Single-mutation variants of a nanobody against an HPt domain-containing protein

The starting design is a 115-residue nanobody (VHH) set against an HPt domain-containing protein from Flavobacteriaceae. HPt domains typically pass phosphoryl groups between proteins in bacterial signaling. Every structure and every outcome described here comes from computation; no binding was measured. Residue numbers run sequentially along each chain as shown, so they do not follow a standard antibody scheme.

Target sequence: MDLSFLEKFTGGDPLKMKKYIALYLDTATVLFNSIGEGIAAEDWEKVCANVHSLKPQITYMGLTNLSELLLKIEEKSKVQDTYSINEIFEQALVVHRQSKQVLEGYLET
Starting design: QVQLVESGGALVQPGGSLRLSCAASGFTSGIVAVRWYRQAPGKEREWVAGMIVDNGATSYEDSVKGRFTISRDDARNTVYLQMNSLKPEDTAVYYCNVISYRSYWGQGTQVTVSS

Structure prediction before any mutation:
Amino acid sequence: MDLSFLEKFTGGDPLKMKKYIALYLDTATVLFNSIGEGIAAEDWEKVCANVHSLKPQITYMGLTNLSELLLKIEEKSKVQDTYSINEIFEQALVVHRQSKQVLEGYLET
Amino acid sequence: QVQLVESGGALVQPGGSLRLSCAASGFTSGIVAVRWYRQAPGKEREWVAGMIVDNGATSYEDSVKGRFTISRDDARNTVYLQMNSLKPEDTAVYYCNVISYRSYWGQGTQVTVSS
């Protein structure tokens, strides 16, 4: 995780930093749940749409590993590779949970 | 000193409704986000709902979506959580969370849904 891009984007303003972090945390929770539902329902259009919606915010948070995992999910959705998507999504949930704890800690400071 | 005081928690039957309030005082800087969390016994605190103050955008955890509504009354410095169609699994201590220069938490209010 690298917050240097967000710092540059916000001019280092602590209130703007925390606003975008809170927006990410709330949005990511909803979109990860929706991606999981889409995978379970094999609704690959829903999966791709939700991944597309989440990618810009993940990029602004400097979450490179999570961004790579979501790109793989999007690619595998286009060829309907359900087994690979489930495996990659489990990895993405682990990374999301770890990054969530770090970002929640940032809000406490 | 900043204080957040939750109220409105009660014992209710399944299908009932409650409105939680979070009274904020002592804030001298801008509030950028307001959120509700809950913690069931033996579990970690989990996010329930959030609102971004400048544009009013709201988000909800899937299990409460359509049943719970977060709102804010700027004039009274109060955040609300309207809780409808309550289920036993909604039983928890509910915490108000306000994001400014720091993250602020209330002490919580108990909601119990039981017949």
């Amino acid at each position: 995780m690298d917050l240097s891009f967000l710092e540059k984007f916000t001019g280092g303003d602590p209130l703007k930093m925390k606003k975008y972090i809170a927006l990410y945390l709330d949005t990511a929770t909803v979109l990860f749940n929706s991606i999981g539902e889409g995978i379970a329902a094999e609704d690959w259009e829903k999966v791709c749409a939700n991944v597309h919606s989440l990618k810009p915010q993940i990029t602004y948070m400097g979450l490179t590993n999570l961004s790579e995992l979501l790109l793989k999910i999007e690619e595998k959705s286009k060829v309907q590779d359900t087994y690979s998507i489930n495996e990659i999504f489990e990895q993405a949930l682990v990374v999301h949970r770890q990054s969530k704890q770090v970002l929640e800690g940032y809000l406490e400071t | 000193q900043v204080q957040l005081v939750e109220s409105g928690g009660a014992l209710v039957q399944p299908g009932g409704s409650l409105r939680l309030s979070c009274a904020a005082s002592g804030f001298t800087s801008g509030i950028v986000a307001v959120r509700w969390y809950r913690q069931a016994p033996g579990k970690e605190r989990e996010w329930v709902a959030g609102m971004i103050v400048d544009n009013g955008a709201t988000s909800y955890e899937d299990s409460v979506k359509g049943r719970f509504t977060i709102s804010r009354d700027d004039a009274r410095n109060t955040v609300y959580l309207q809780m409808n169609s309550l289920k036993p699994e909604d039983t928890a201590v509910y915490y108000c969370n306000v994001i400014s220069y720091r993250s602020y938490w209330g002490q919580g209010t108990q909601v119990t849904v039981s017949s």

In the predicted complex, the nanobody sits on a mostly helical surface of the target, using all three CDR loops and some framework residues. In CDR1, V32 rests against target L15 and K19, and R35 forms a salt bridge with target D26. In CDR2, I52 covers target K19 and L23, D54 forms a salt bridge with target K19, and S59 lies against D26. In CDR3, I99 meets target K18 and L107, Y101 sits over P14 and L15 while its backbone hydrogen-bonds to K18, and S103 pairs backbone to backbone with L107 and also hydrogen-bonds to E108. Framework W47 contacts target D26 and T29, with a hydrogen bond to D26, and framework W105 hydrogen-bonds to E108. One framework residue looks less comfortable: D62 touches target N33 but lies close to E37, which is also negative.

Each variant below carries one mutation made on the working design, the best design so far, and is compared with it.

1. The first variant carries S103H, in CDR3. It scores far below the working design, which stays unchanged. S103 contacts target L107 and E108 through both its backbone and its side chain. With histidine there, the model finds no placement it trusts, so no new contacts can be read. A likely reason is size: histidine's ring needs much more room than serine's small side chain.

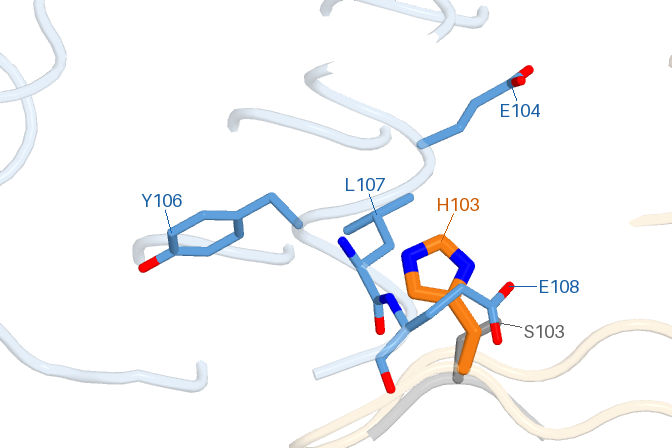
S103H, with the variant laid onto the earlier design's pose: the old side chain is gray, the new one orange, and target residues E104, Y106, L107 and E108 are blue. Each close-up shows one of several predicted models, with close polar atoms joined by dashes; a bond that most other predictions lack is treated as absent in the text.

2. The mutation S100W, also in CDR3, is predicted to impair binding severely, and it is not kept. S100 has only marginal contact with target L15 and K18, so little is lost directly. Tryptophan is far bulkier, and crowding may be what leaves the predicted complex without a dependable arrangement.

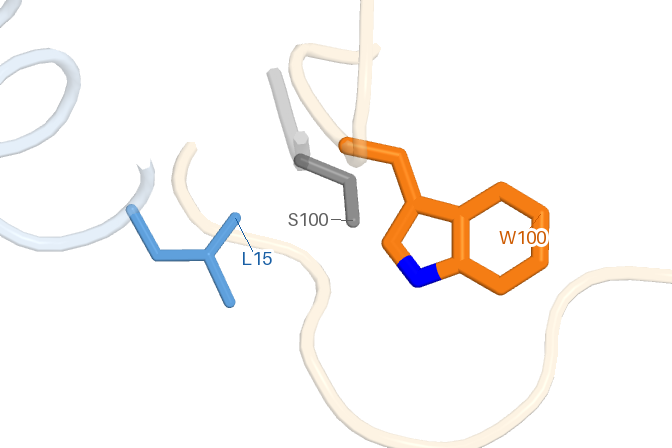
S100W, drawn with target residue L15.

3. G30P changes a CDR1 glycine to proline. The variant scores level with the working design, which is retained. G30 only grazes target L15, whereas P30 makes a fuller contact with it. Elsewhere, binder D62 loses its contact with target N33. The gain and the loss may offset each other, though the contacts alone cannot settle that.

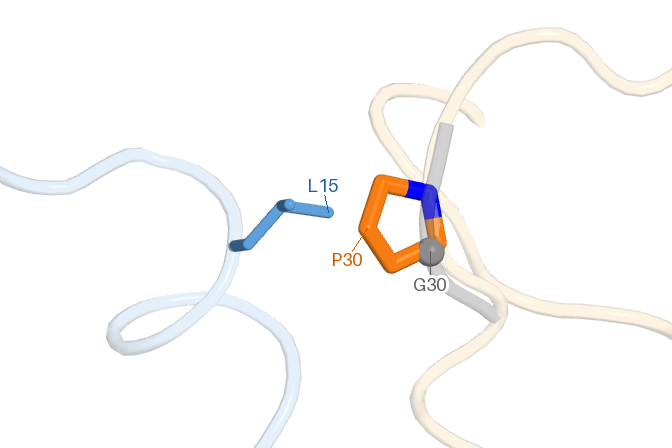
G30P, drawn with target residue L15.

4. S100F returns to the CDR3 serine. Its score falls far below that of the working design, and the serine stays. Phenylalanine could in principle add nonpolar contact near target L15, but no reliable pose emerges in which it does. As with tryptophan, the added bulk is a plausible cause.

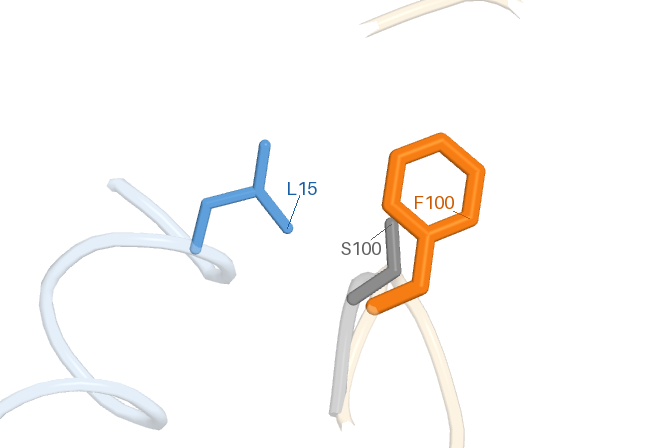
S100F, drawn with target residue L15.

5. In the next variant, CDR1 carries V32Y. Predicted binding is much worse, and V32 is retained. This valine is a compact nonpolar residue resting against target L15 and the K19 side chain. Tyrosine is larger and brings a polar hydroxyl, and the prediction loses its confident interface. The extra size probably fits poorly in a spot that valine already fills.

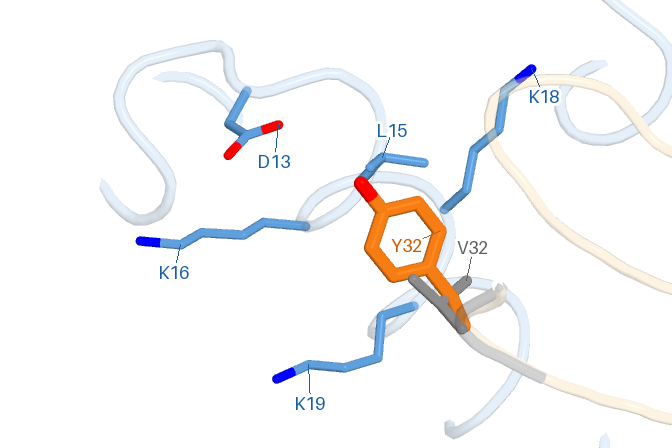
V32Y, with the variant laid onto the earlier design's pose and target residues D13, L15, K16, K18 and K19 drawn.

6. R35G removes the whole side chain of a CDR1 arginine. The variant scores far below the working design and is set aside. R35 is the positive partner in a salt bridge with target D26, and glycine has no side chain with which to replace it. Losing that charge pairing is the simplest explanation for a complex that can no longer be placed with confidence.

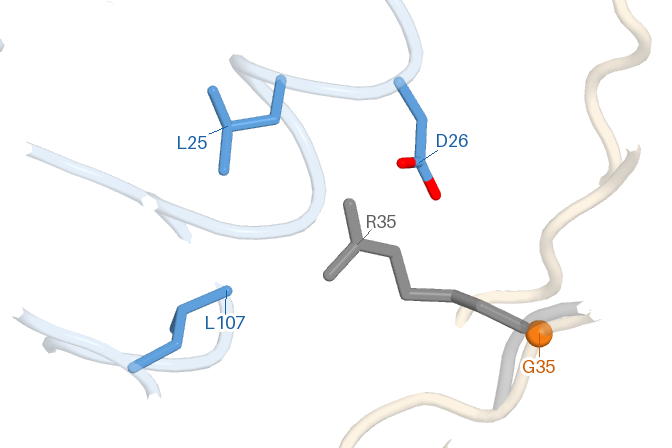
R35G, with the variant laid onto the earlier design's pose and target residues L25, D26 and L107 drawn.

7. The same arginine becomes histidine in R35H. This too is predicted to impair binding by a wide margin, so R35 remains. Histidine is shorter than arginine and usually carries little positive charge at neutral pH. It is therefore likely to be a weak substitute in the pairing with target D26, and the model offers no trustworthy pose.

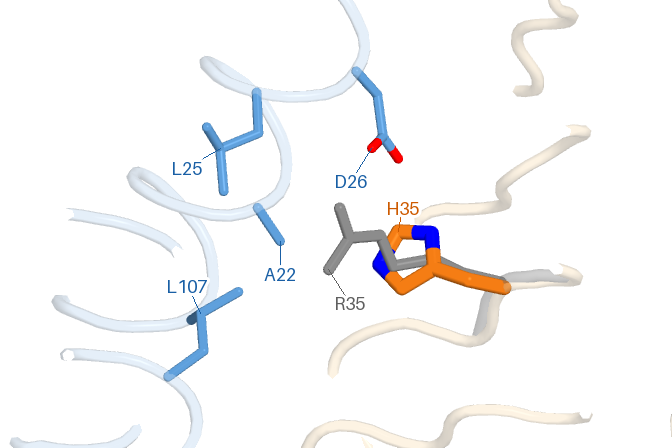
R35H, with the variant laid onto the earlier design's pose and target residues A22, L25, D26 and L107 drawn.

8. I52W enlarges a nonpolar residue in CDR2. It scores far below the working design, and the isoleucine is kept. I52 lies against target L23 and K19. Tryptophan is also largely nonpolar, so loss of greasy character is an unlikely cause; its much greater size is a better candidate. The predicted interface is no longer well defined.

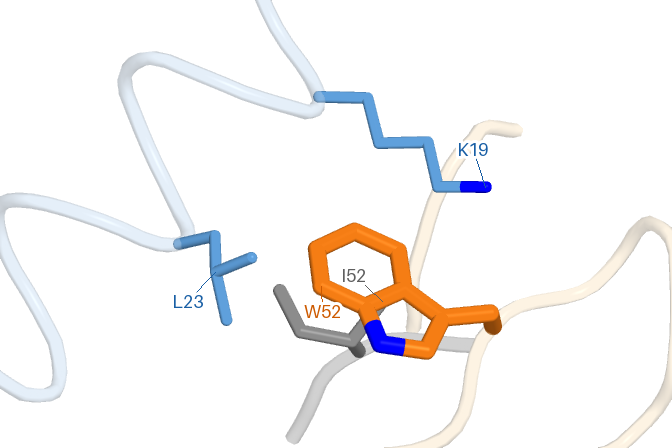
I52W, drawn with target residues K19 and L23.

9. I99R puts a positive charge into CDR3. Predicted binding drops sharply, and the mutation is not carried forward. I99 contacts target L107 and K18. Arginine gives up the nonpolar side chain that suits the leucine and sets a positive charge near a lysine, which should repel it. Confidence in the binding pose disappears.

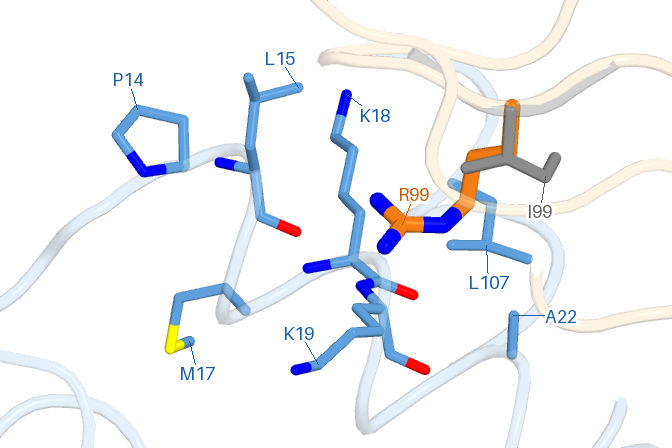
I99R, with the variant laid onto the earlier design's pose and target residues P14, L15, M17, K18, K19, A22 and L107 drawn.

10. S100T is a much gentler change at a position already seen, adding little more than a methyl group to serine. Even so, the variant scores far below the working design, and S100 stays. Threonine keeps the hydroxyl, and the original contacts with target L15 and K18 are slight, so the contacts do not explain so large a drop.

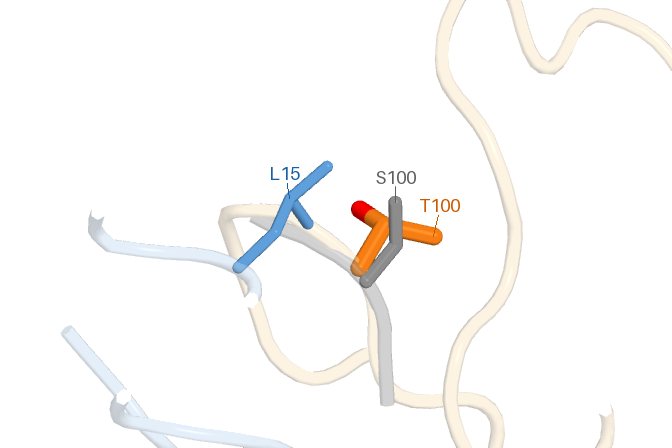
S100T, drawn with target residue L15.

11. S100D gives the same position a negative charge. It is predicted to impair binding strongly and is discarded. An acid near target K18 might be expected to help through charge attraction, yet no confident complex results. The slight contacts of S100 again leave the failure unexplained.

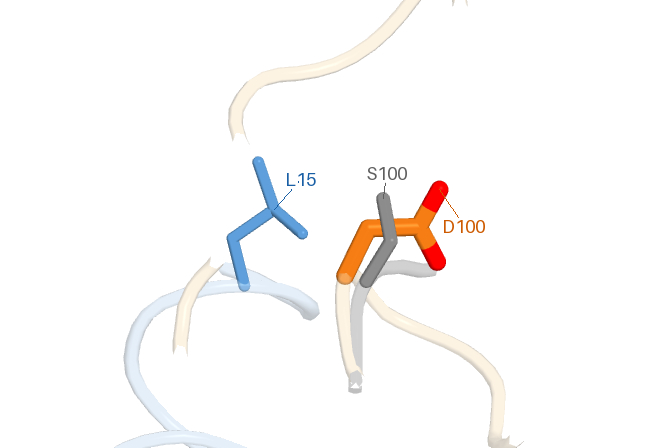
S100D, with the variant laid onto the earlier design's pose and target residue L15 drawn.

12. V32I swaps one branched nonpolar residue in CDR1 for a slightly larger one. The score lands far below the working design, and valine is retained. Isoleucine should suit target L15 about as well in polarity, so the extra carbon is the main difference. That hints at a tight fit, although the size of the drop is surprising for so small a change.

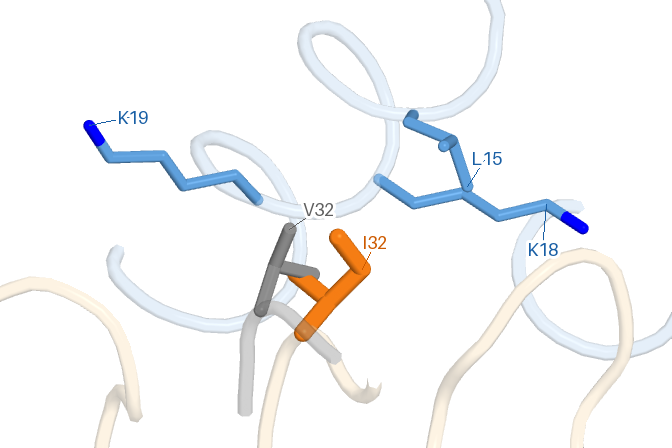
V32I, drawn with target residues L15, K18 and K19.

13. S103A trims the CDR3 serine to alanine. This variant scores above the working design and replaces it, so A103 is carried forward. The backbone pairing with target L107 survives, as does contact with E108, while the side-chain hydrogen bond to E108 is gone. I99 also loses its contact with target K18. The contacts therefore show losses rather than an obvious gain; one possibility is that a small side chain with no polar group to satisfy suits this spot better.

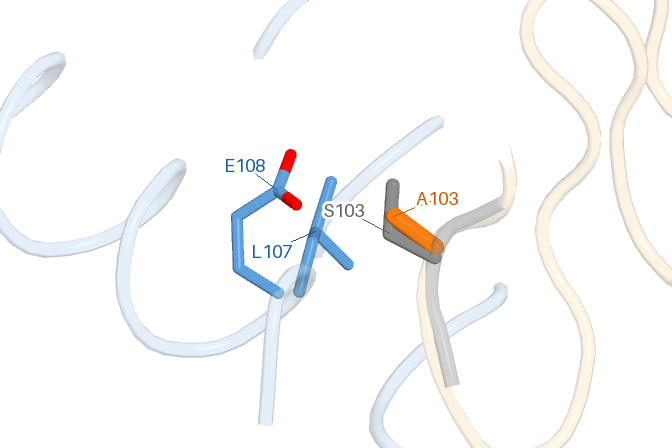
S103A, drawn with target residues L107 and E108.

14. G30P is now tried with A103 in place. Once more the score is about equal to that of the working design, and G30 is kept. Proline again makes fuller contact with target L15, this time with no contact recorded as lost elsewhere. The added touch appears to be worth little in the prediction.

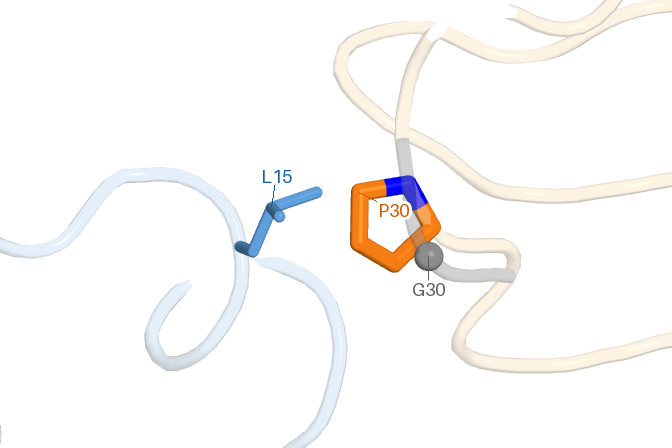
G30P, drawn with target residue L15.

15. R35D reverses the charge of the CDR1 arginine. Predicted binding is far weaker, and R35 stays. Where arginine attracts target D26, aspartate would set one negative charge against another. Repulsion in place of a salt bridge is a sufficient reason for the model to lose a confident pose.

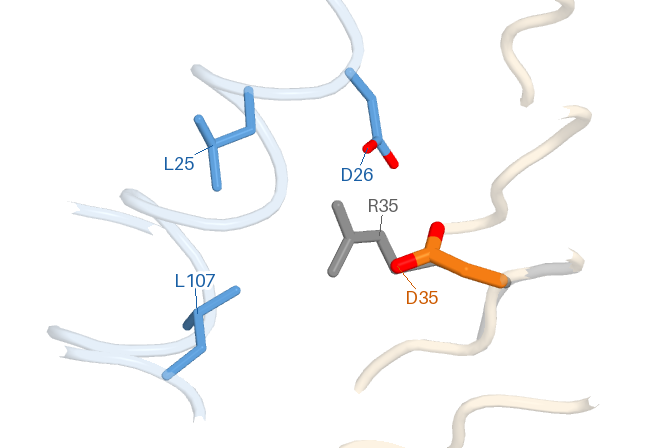
R35D, with the variant laid onto the earlier design's pose and target residues L25, D26 and L107 drawn.

16. A57Y places an aromatic residue in CDR2. It is predicted to improve binding, and Y57 joins A103 in the working design. A57 has no steady contact with the target, whereas Y57 lies against target L23. The tyrosine ring probably helps by adding nonpolar surface beside the leucine, at a position that was idle before.

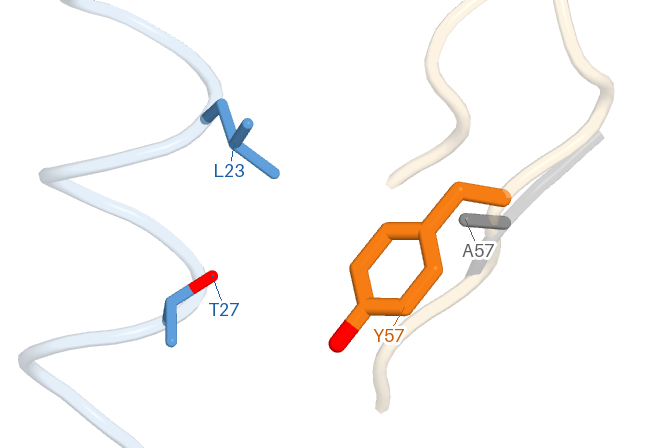
A57Y, drawn with target residues L23 and T27.

17. G50R replaces a CDR2 glycine with a long, charged residue. The variant scores far below the working design and is dropped. G50 has only a faint contact with target D26. Arginine's charge should attract that aspartate, so charge does not account for the failure; bulk where there was no side chain is the likelier problem.

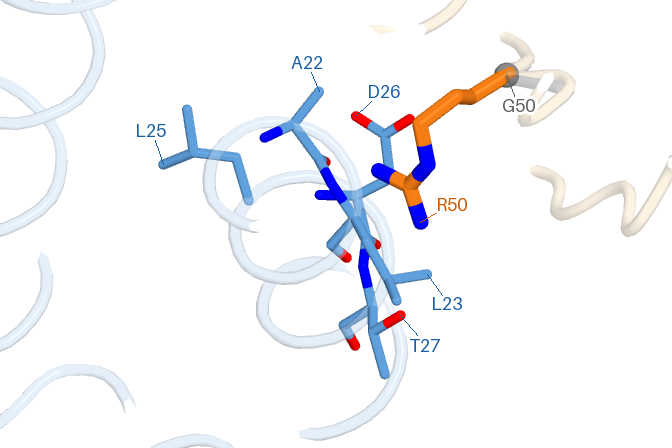
G50R, with the variant laid onto the earlier design's pose and target residues A22, L23, L25, D26 and T27 drawn.

18. V32Y is tested again, now alongside A103 and Y57. It still scores far below the working design, and V32 is kept. In this background the valine contacts target L15, K18 and K19. Tyrosine again leaves no confident pose, consistent with a site that has little room for a larger side chain.

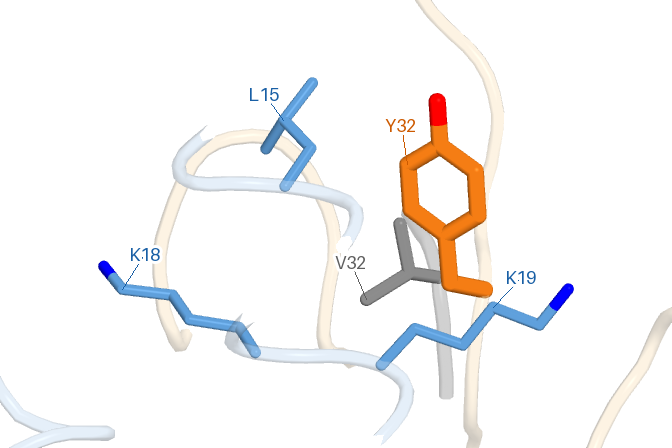
V32Y, drawn with target residues L15, K18 and K19.

The best design overall carries two mutations, S103A and A57Y. It is predicted to bind far better than the starting design, with moderate confidence in its interface.

Final design: QVQLVESGGALVQPGGSLRLSCAASGFTSGIVAVRWYRQAPGKEREWVAGMIVDNGYTSYEDSVKGRFTISRDDARNTVYLQMNSLKPEDTAVYYCNVISYRAYWGQGTQVTVSS

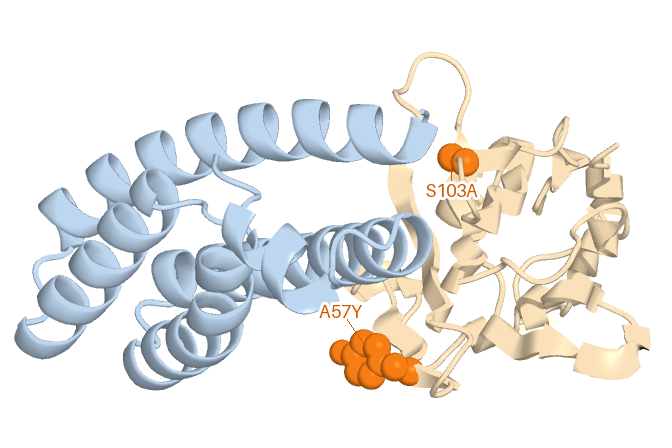
The whole final complex, with the target in pale blue, the binder in pale orange, and the side chains that differ from the start as orange spheres.

What this target wants from a binder

The predictions favor a positive residue facing target D26. Arginine at position 35 fills that role, and glycine, histidine and aspartate all fail there. They also favor compact nonpolar side chains along the target's leucines and lysines: V32 by L15, K18 and K19, I52 by K19 and L23, and I99 by L107. Larger replacements at 32 and 52 fail, as does a positive charge at 99.

Position 57 has room for an aromatic ring, where tyrosine reaches L23. Position 103, beside L107 and E108, favors alanine over serine and rejects histidine, so small is best among those tried. Its side-chain hydrogen bond to E108 seems dispensable; W105 still makes one.

S100 is best left alone: tryptophan, phenylalanine, threonine and aspartate all fail, for reasons its slight contacts do not reveal. G50 does not accept arginine, and proline at G30 makes no clear difference. Y101, D54 and W47 keep their main contacts in the final model, but no variant tests them. D62, still close to the like-charged E37, is also untested and remains an open question.